Researcher: The target is a transcriptional regulator from an unclassified Streptomyces, possibly just one domain of it: MVGDGHQGALGKDGRLGQHSVERATQLRQALLAAGFAPAYPQTRLDDPRLEPIRSALERILHGHLPYPAVVVDRLGDLVSANAAFHRLIAGADPSLLLAPMSVPRVLLHPQGLAPRIVNLDEWAWHIIERLRAESARNPDARLQSLVCELLDLAPPRPRESPDHLGLAVPLRLRAHDPADTRELTLVTTLAHFGTAVDVTIAELRLEAFLPADEGTGAMLAELVES

The starting binder is a nanobody: QVQLVESGGGLVQAGGSLRLSCAASGRSVSSLTMGWFRQAPGKEREFVAAIIRDVDVTYYADSVKGRFTISRDNAKNTVYLQMNSLKPEDTAVYYCAAGTNLSGIVSESYYQYWGQGTQVTVSS

In silico complex, binder last:
């Protein structure tokens, strides 16, 4: 059962902000082209009838290469990723990769990405506050449990954070290989699929990890190509 | 449409080595996430190792880290599992699996294609 998701080999970068909106529009157009009428409100994403949607998501994620990108559900559980995301989390313990894989957990866990995060205190609290806001909007015991888990893992909240000029908190990351002294600086974006009529699809989030500088962009391109 | 054929299993003494091969046909192994799973008698099939499609990122179960190495040879369209320092608890049927998955890497249900398995027996 080979889908079109295998096409779109390593390739083209995704783009910040406006391109996430353009990606959501492209998803809507792909759904209409695949013949999806008004979808049932709570169709499960693993439903075989949603294969065209899963294929479209994979093409959008591939289009973000060489930058890491994922689609997650409301809880932050991984629905789909591009290959560059695996470069980002290389070295993560496989116990963290069990389906459903929690992306926030992989990023913040000591056996995941956390030891490589230079600004972990700042980054962890950025993630935790985002999840708290989602829990406040739509209370869910599973989301509250995840927040509690991440609070136990996080360093103390920093007393003051550097001014990021109103931009997202950067993710400052050491290379996976300890012999590599280079540092990646990433800006994360989160986009909704605002034109979806199905509740399951509308709850999906595209998260992209975009380079904050040219050096990071070049390093990401090297990693995917190797 | 993808076919996977494992080979290289057998009987080996503890501390020894084996190399398992998984020859693929129908698609390039570079465009597939390739995994090795194993099943001991009376146990559920468990994840051993994976190599991610399109990149050479690998993952290993804790029980095999440092002893096993997964690799692929694109020219031969084959994936290998080099197993060193074998222990009796490594005794199992080893299965090669393949899919297009970039999520669920350690979960067997995410792999679409499976070989028939090859027996590895490690004696004391």
């Amino acid at each position: 059962m080979v889908g079109d998701g295998h096409q779109g080999a390593l390739g083209k970068d995704g783009r910040l902000g406006q391109h996430s909106v353009e990606r959501a529009t492209q998803l809507r157009q792909a759904l209409l082209a695949a013949g999806f009428a008004p979808a049932y409100p709570q169709t499960r994403l693993d439903d075989p009838r949603l294969e065209p949607i899963r294929s479209a998501l994979e093409r959008i994620l591939h289009g973000h290469l060489p930058y890491p990108a994922v689609v997650v559900d409301r809880l932050g559980d991984l629905v789909s990723a591009n290959a560059a995301f695996h470069r980002l989390i290389a070295g993560a313990d496989p116990s963290l990769l069990l389906a459903p894989m929690s992306v926030p957990r992989v990023l913040l866990h000591p056996q995941g990405l956390a030891p490589r995060i230079v600004n972990l205190d700042e980054w962890a609290w950025h993630i935790i506050e985002r999840l708290r806001a989602e829990s406040a909007r739509n209370p869910d015991a599973r989301l509250q449990s995840l927040v509690c888990e991440l609070l136990d893992l996080a360093p103390p909240r920093p007393r003051e954070s550097p001014d990021h000029l109103g931009l997202a908190v950067p993710l400052r990351l050491r290379a996976h290989d300890p012999a590599d002294t280079r540092e990646l600086t990433l800006v994360t974006t989160l986009a909704h699929f605002g034109t979806a009529v199905d509740v399951t699809i509308a709850e999906l989030r595209l998260e992209a990890f975009l380079p904050a500088d040219e050096g990071t962009g070049a390093m990401l391109a090297e990693l995917v190509e190797s | 449409q993808v076919q996977l054929v494992e080979s290289g299993g057998g009987l080996v003494q503890a501390g020894g080595s084996l190399r398992l091969s998984c020859a693929a046909s129908g698609r390039s192994v570079s465009s597939l996430t390739m995994g090795w799973f194993r099943q001991a008698p009376g146990k559920e099939r468990e994840f051993v190792a994976a190599i991610i499609r399109d990149v050479d990122v690998t993952y290993y179960a804790d029980s095999v880290k440092g002893r096993f190495t997964i690799s692929r040879d694109n020219a031969k369209n084959t994936v290998y599992l080099q197993m060193n320092s074998l222990k009796p608890e490594d005794t199992a049927v080893y299965y090669c699996a393949a899919g297009t998955n970039l999520s669920g890497i350690v979960s067997e249900s995410y792999y679409q294609y499976w070989g028939q398995g090859t027996q590895v027996t490690v004696s004391s």

Where does it sit?

Modeller: On a helix and its neighboring strand and loops, from target Leu78 to Ala99. Binder CDR2 and CDR3 gather around target His86. Numbering is sequential along each chain, not by an antibody scheme. Every structure and shift in binding here is computed, not measured.

Researcher: What does R27Y+R53K+L102V do?

Modeller: It is predicted to be very harmful, with no reliable binding arrangement. Binder Arg27 has no stable contact and Arg53 only grazes target Ala83, whereas Leu102 lies against target Ala81, Asn82, Ala83 and His86. A shorter, branched valine may fill that space poorly, though the substitutions cannot be separated.

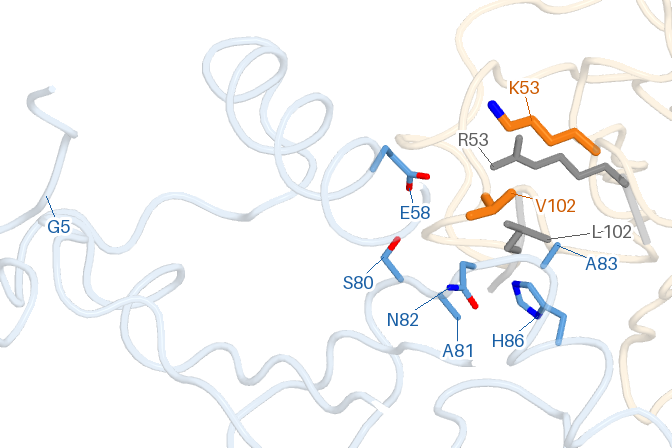
L102V and R53K near target Ala81, Asn82, Ala83 and His86, with old side chains gray, new ones orange and target residues blue. Only one of the repeated predictions is pictured each time, with dashes for its possible hydrogen bonds; some don't hold up in repeat predictions, and the text doesn't count them.

Researcher: And D56N+I105N?

Modeller: A large predicted loss, again without a dependable placement. Binder Asp56 only brushes target Arg87 and Ser226, while Ile105 rests against target His86. Making that hydrophobic contact polar seems the likelier cause.

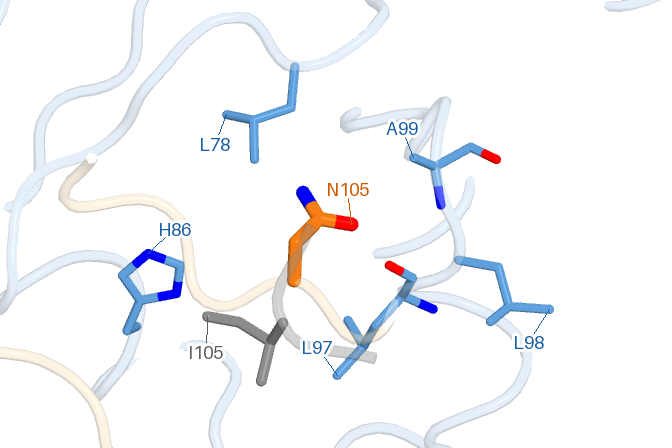
I105N beside target His86, Leu97 and Leu98.

Researcher: What about Y110F+Y113L?

Modeller: It is a poorer predicted binder than the start. Binder Phe110 keeps the tyrosine's contact with target Ala99, and position 113 has no lasting contact before or after, so the contacts do not explain it.

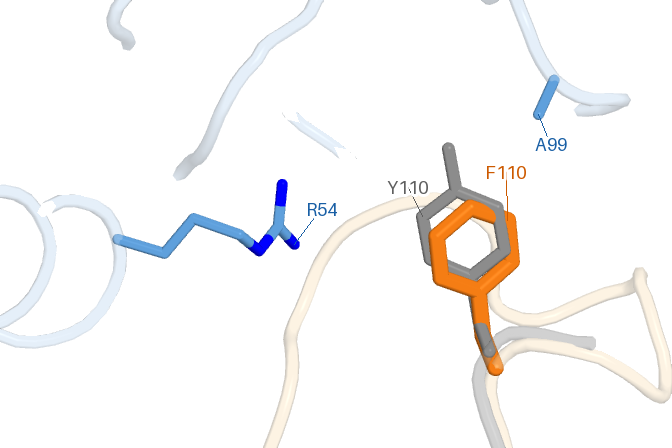
Y110F with target Arg54 and Ala99.

Researcher: How does R27N+Y59L fare?

Modeller: It is expected to hurt badly, and its position on the target becomes uncertain. Binder Arg27 has no steady partner, but Tyr59 hydrogen-bonds to target His86 and lies against both it and Leu97. Leucine has neither the hydroxyl nor the ring, which may account for the loss.

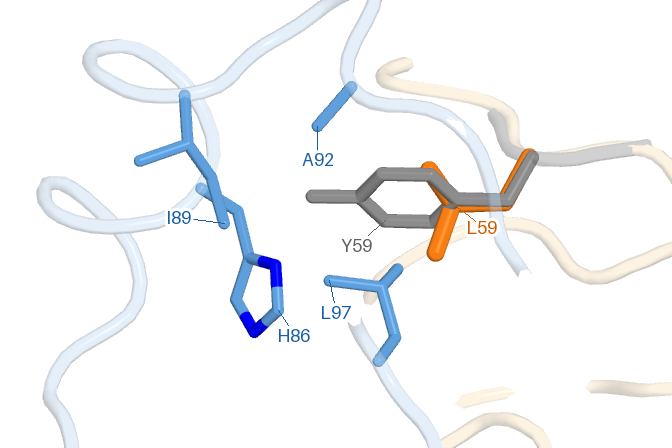
Y59L overlaid on the earlier design's pose, near target His86, Ile89 and Leu97.

Researcher: What comes of L102Y+S107D?

Modeller: A predicted gain over the start, so this variant becomes the current lead. Binder Tyr102 keeps leucine's contacts with target Ala81, Asn82, Ala83 and His86, including the backbone hydrogen bond to His86. Binder Ser107 skims target Leu98 and Ala99, and Asp107 only Ala99. The broader ring may cover its patch better, but neither substitution is isolated.

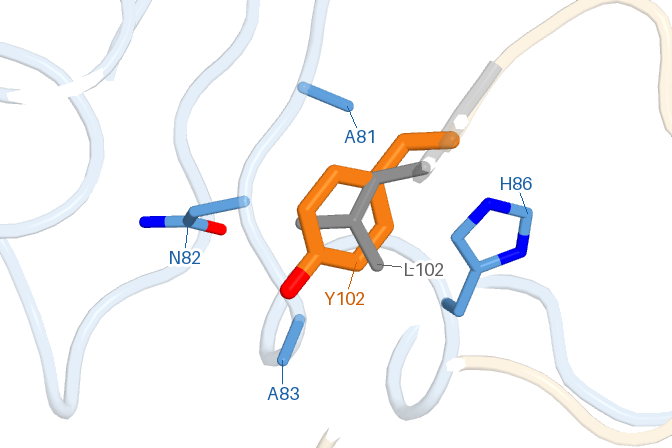
L102Y against target Ala81, Asn82, Ala83 and His86.

Researcher: And V55M+Y110L on that lead?

Modeller: The pair is predicted to be strongly deleterious, leaving no trustworthy complex. In the lead, binder Val55 meets target Ala83, and binder Tyr110 meets target Ala99. Methionine may be too long, or leucine a poor stand-in for a flat ring.

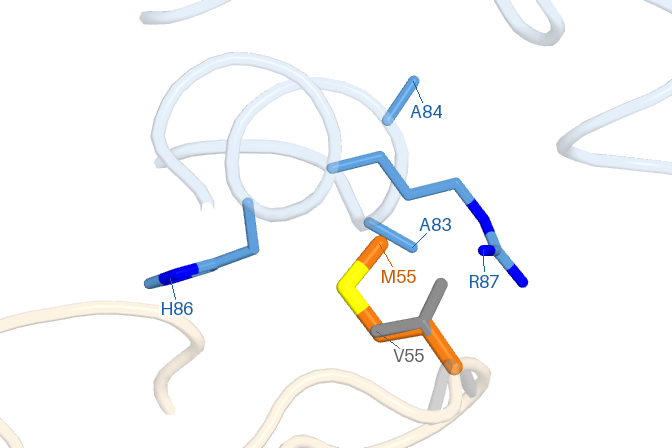
V55M overlaid on the earlier design's pose, near target Ala83, His86 and Arg87.

Researcher: What happens with Y59H+Y102L?

Modeller: It is a far poorer predicted binder. Binder His59 still hydrogen-bonds to target His86 and touches Leu97, but leans on Ile89 instead of His86. Binder Leu102 keeps the backbone bond yet also stops packing against that histidine, and binder Val57 loses target Ala90. This suggests that hydrogen bonds to His86 need close packing around them.

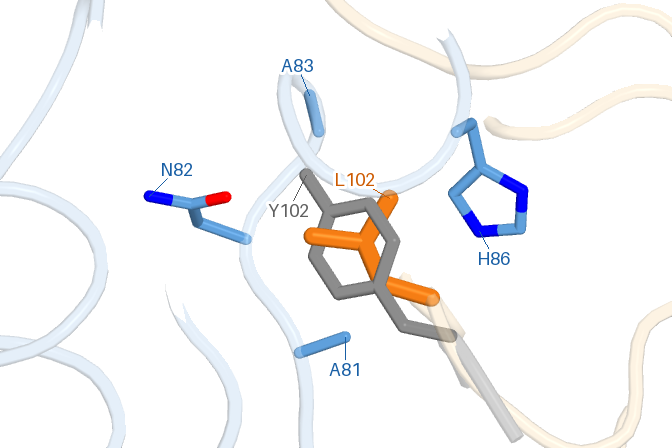
Y102L beside target Ala81, Asn82, Ala83 and His86.

Researcher: How about D56Q+S103A?

Modeller: That is predicted to be helpful, and it becomes the current lead. Where binder Asp56 only grazes target Arg87, Gln56 makes a backbone hydrogen bond to it. Binder Ala103 sits against target Leu78 as serine does. The new bond may contribute, as may a nonpolar methyl beside leucine.

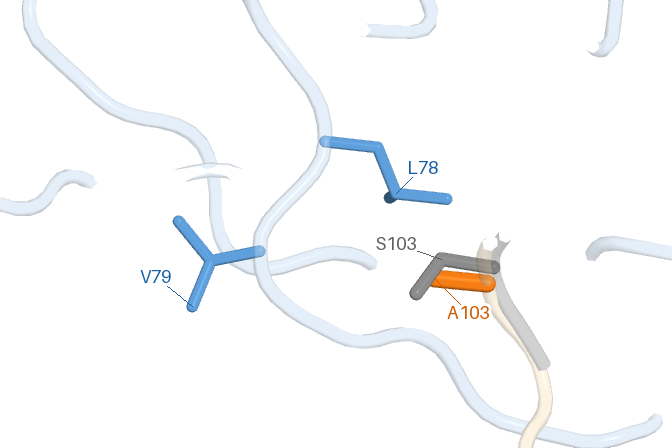
S103A next to target Leu78 and Val79.

Researcher: And R53F+Y59R+Y110P?

Modeller: A large loss is predicted, with no settled binding position. Binder Arg53 merely brushes target Glu58 and Ala83, but the other substitutions remove rings from target His86, Leu97 and Ala99. Charged arginine may suit that partly hydrophobic surface poorly, and proline could distort CDR3.

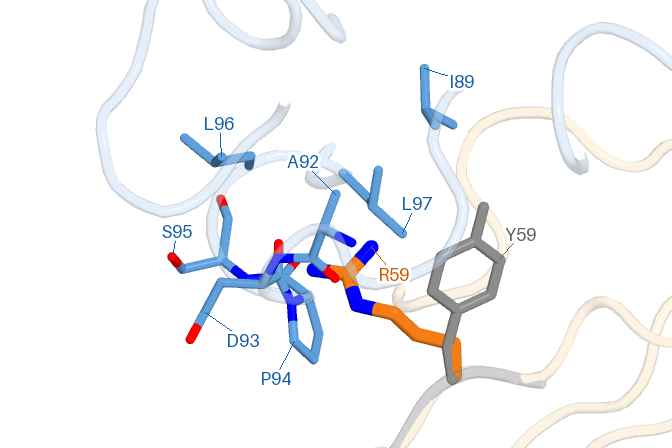
Y59R overlaid on the earlier design's pose, near target Ile89, Pro94 and Leu97.

Researcher: What does V55T+S109E+Q112D do?

Modeller: It is predicted to be beneficial and becomes the current lead. Binder Thr55, valine-sized but polar, touches target Arg87 as well as Ala83. Binder Glu109 newly grazes target Gly8, while position 112 still has no steady contact. The backbone bond to target Arg87 shifts from binder Gln56 to Asp54, and binder Asp107 gains contact with target Leu98. The loops may settle better, though no single substitution can take the credit.

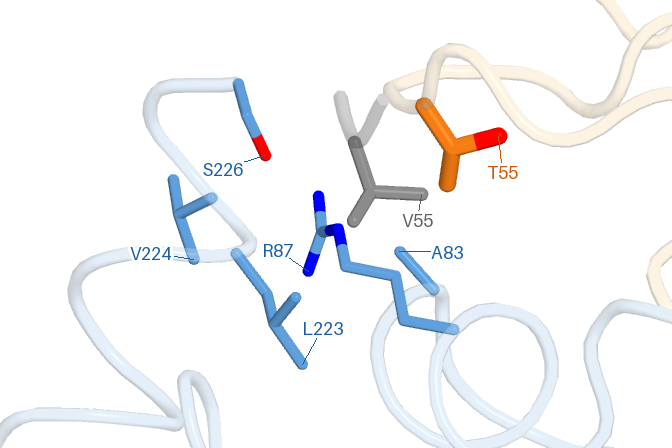
V55T with target Ala83, Arg87 and Ser226.

Researcher: What about D107S+Y110N?

Modeller: It is expected to hurt. Binder Ser107 keeps the hydrogen bond to the target's Ala99 backbone but loses aspartate's packing against Leu98 and Ala99, and Asn110 scarcely reaches Ala99. Binder Ile105 gains target Leu97, while binder Val57 loses target His86. Thinner coverage of the target loop is a plausible cause.

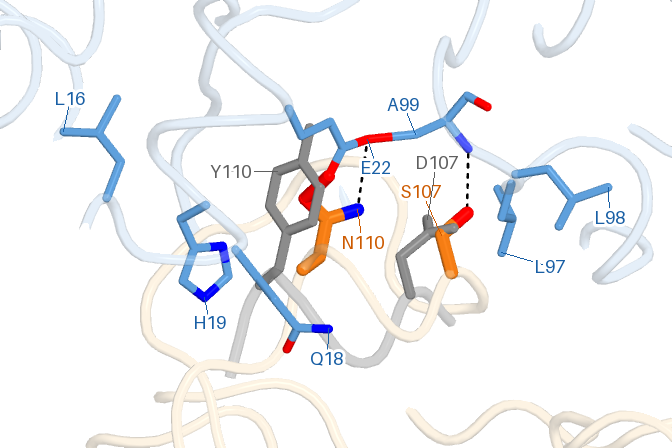
D107S and Y110N near target Leu97, Leu98 and Ala99.

Researcher: And A103N+Y110H?

Modeller: It is predicted to be roughly neutral, so the lead stays. Binder Asn103 keeps contact with target Leu78 and adds a hydrogen bond to its backbone, while His110 only skims target Ala99, where tyrosine rests firmly. The effects may cancel, or both may be small.

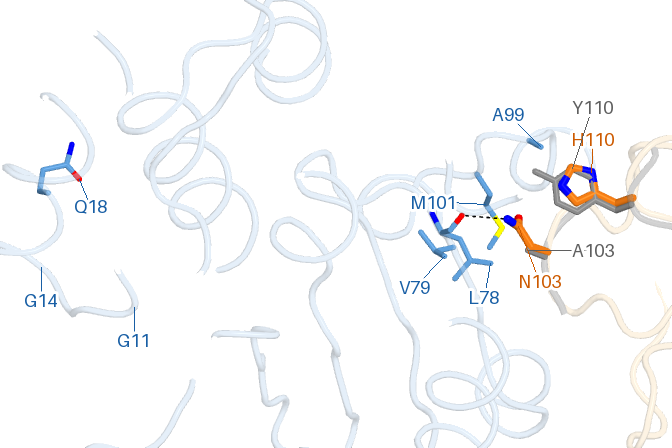
A103N and Y110H near target Leu78, Val79 and Ala99.

Researcher: How does D54P+Y59R compare?

Modeller: It is a much poorer predicted binder and cannot be placed reliably. Proline may disturb the turn where binder Asp54 makes its backbone bond to target Arg87, and arginine again replaces the ring that meets target His86 and Leu97. Either could be responsible.

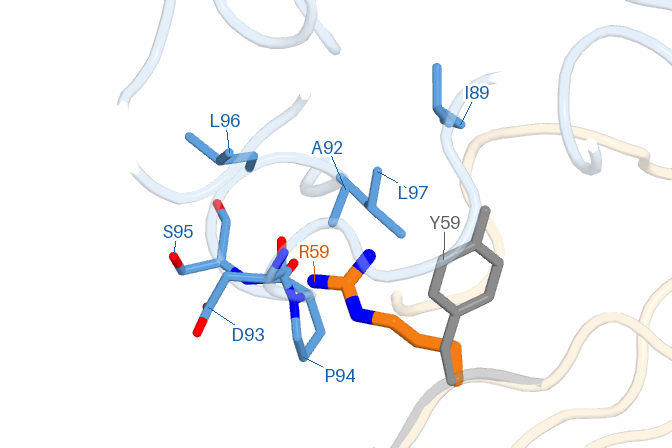
Y59R overlaid on the earlier design's pose, beside target Ile89, Asp93 and Leu97.

Researcher: What about Q56S+Y59L?

Modeller: It is predicted to be very harmful, with no clear binding arrangement. Binder Gln56 now only brushes target Ser226, so losing Tyr59's hydrogen bond and ring contacts is the likelier explanation.

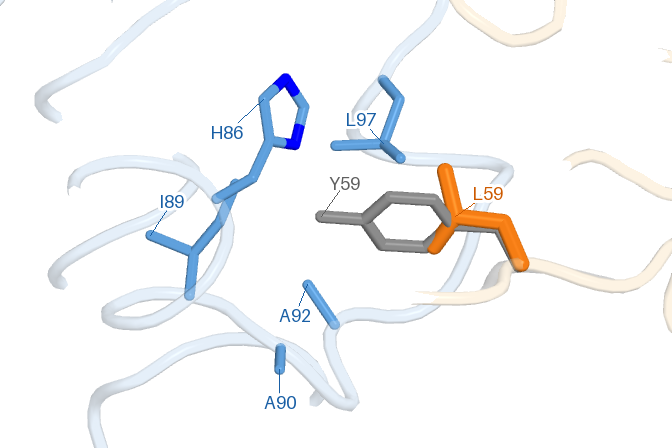
Y59L overlaid on the earlier design's pose, beside target His86, Ala90 and Leu97.

Researcher: And Y111E+D112N?

Modeller: A large predicted loss, with the placement uncertain. Neither binder Tyr111 nor Asp112 steadily touches the target, so contacts offer no explanation. The tyrosine might support the shape of CDR3.

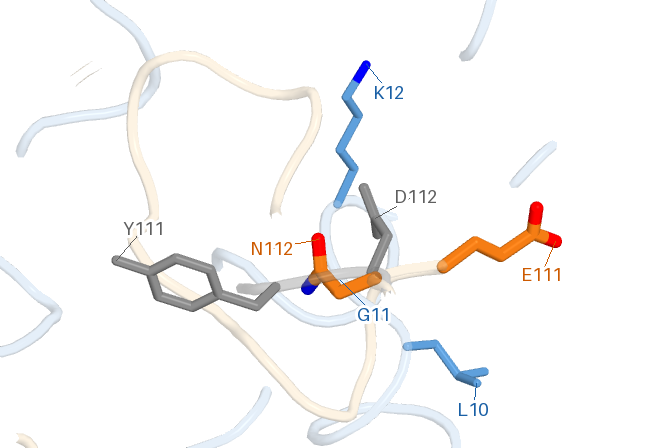
Y111E and D112N with target Leu10, Gly11 and Lys12.

Researcher: Which design is best overall?

Modeller: The one carrying V55T+D56Q+L102Y+S103A+S107D+S109E+Q112D, a far better predicted binder than the start, with a confidently modelled interface: QVQLVESGGGLVQAGGSLRLSCAASGRSVSSLTMGWFRQAPGKEREFVAAIIRDTQVTYYADSVKGRFTISRDNAKNTVYLQMNSLKPEDTAVYYCAAGTNYAGIVDEEYYDYWGQGTQVTVSS

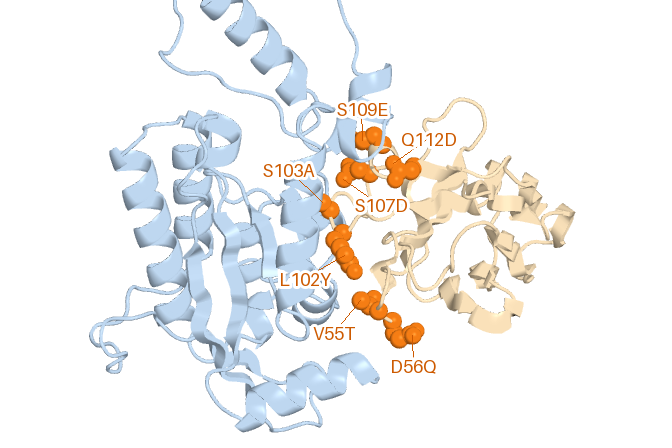
The whole final complex, with the target pale blue, the binder pale orange and side chains that differ from the start as orange spheres.

Researcher: So what does this target want from a binder?

Modeller: The predictions favor close packing around target His86, supplied by binder Ile52, Val57, Tyr59, Tyr102 and Ile105. Substitutions always come in groups here, so each preference is an inference. The best supported is tyrosine at 59, offering both a ring and a hydrogen bond: every variant with leucine, histidine or arginine there is a large predicted loss.

Elsewhere on the binder, the predictions favor an aromatic ring at 102, a hydrophobic side chain at 105, and compact threonine at 55, with a CDR2 backbone bond to target Arg87. Alanine or asparagine appears acceptable at 103, beside target Leu78. Binder Val106, Asp107 and Tyr110 cover target Leu97 to Ala99; histidine at 110 is tolerated alongside Asn103, but variants with other replacements there fare worse.

The predictions argue against valine at 102, methionine at 55, prolines at 54 or 110, and assuming that a CDR3 residue such as Tyr111 is free to change because it lacks a steady target contact.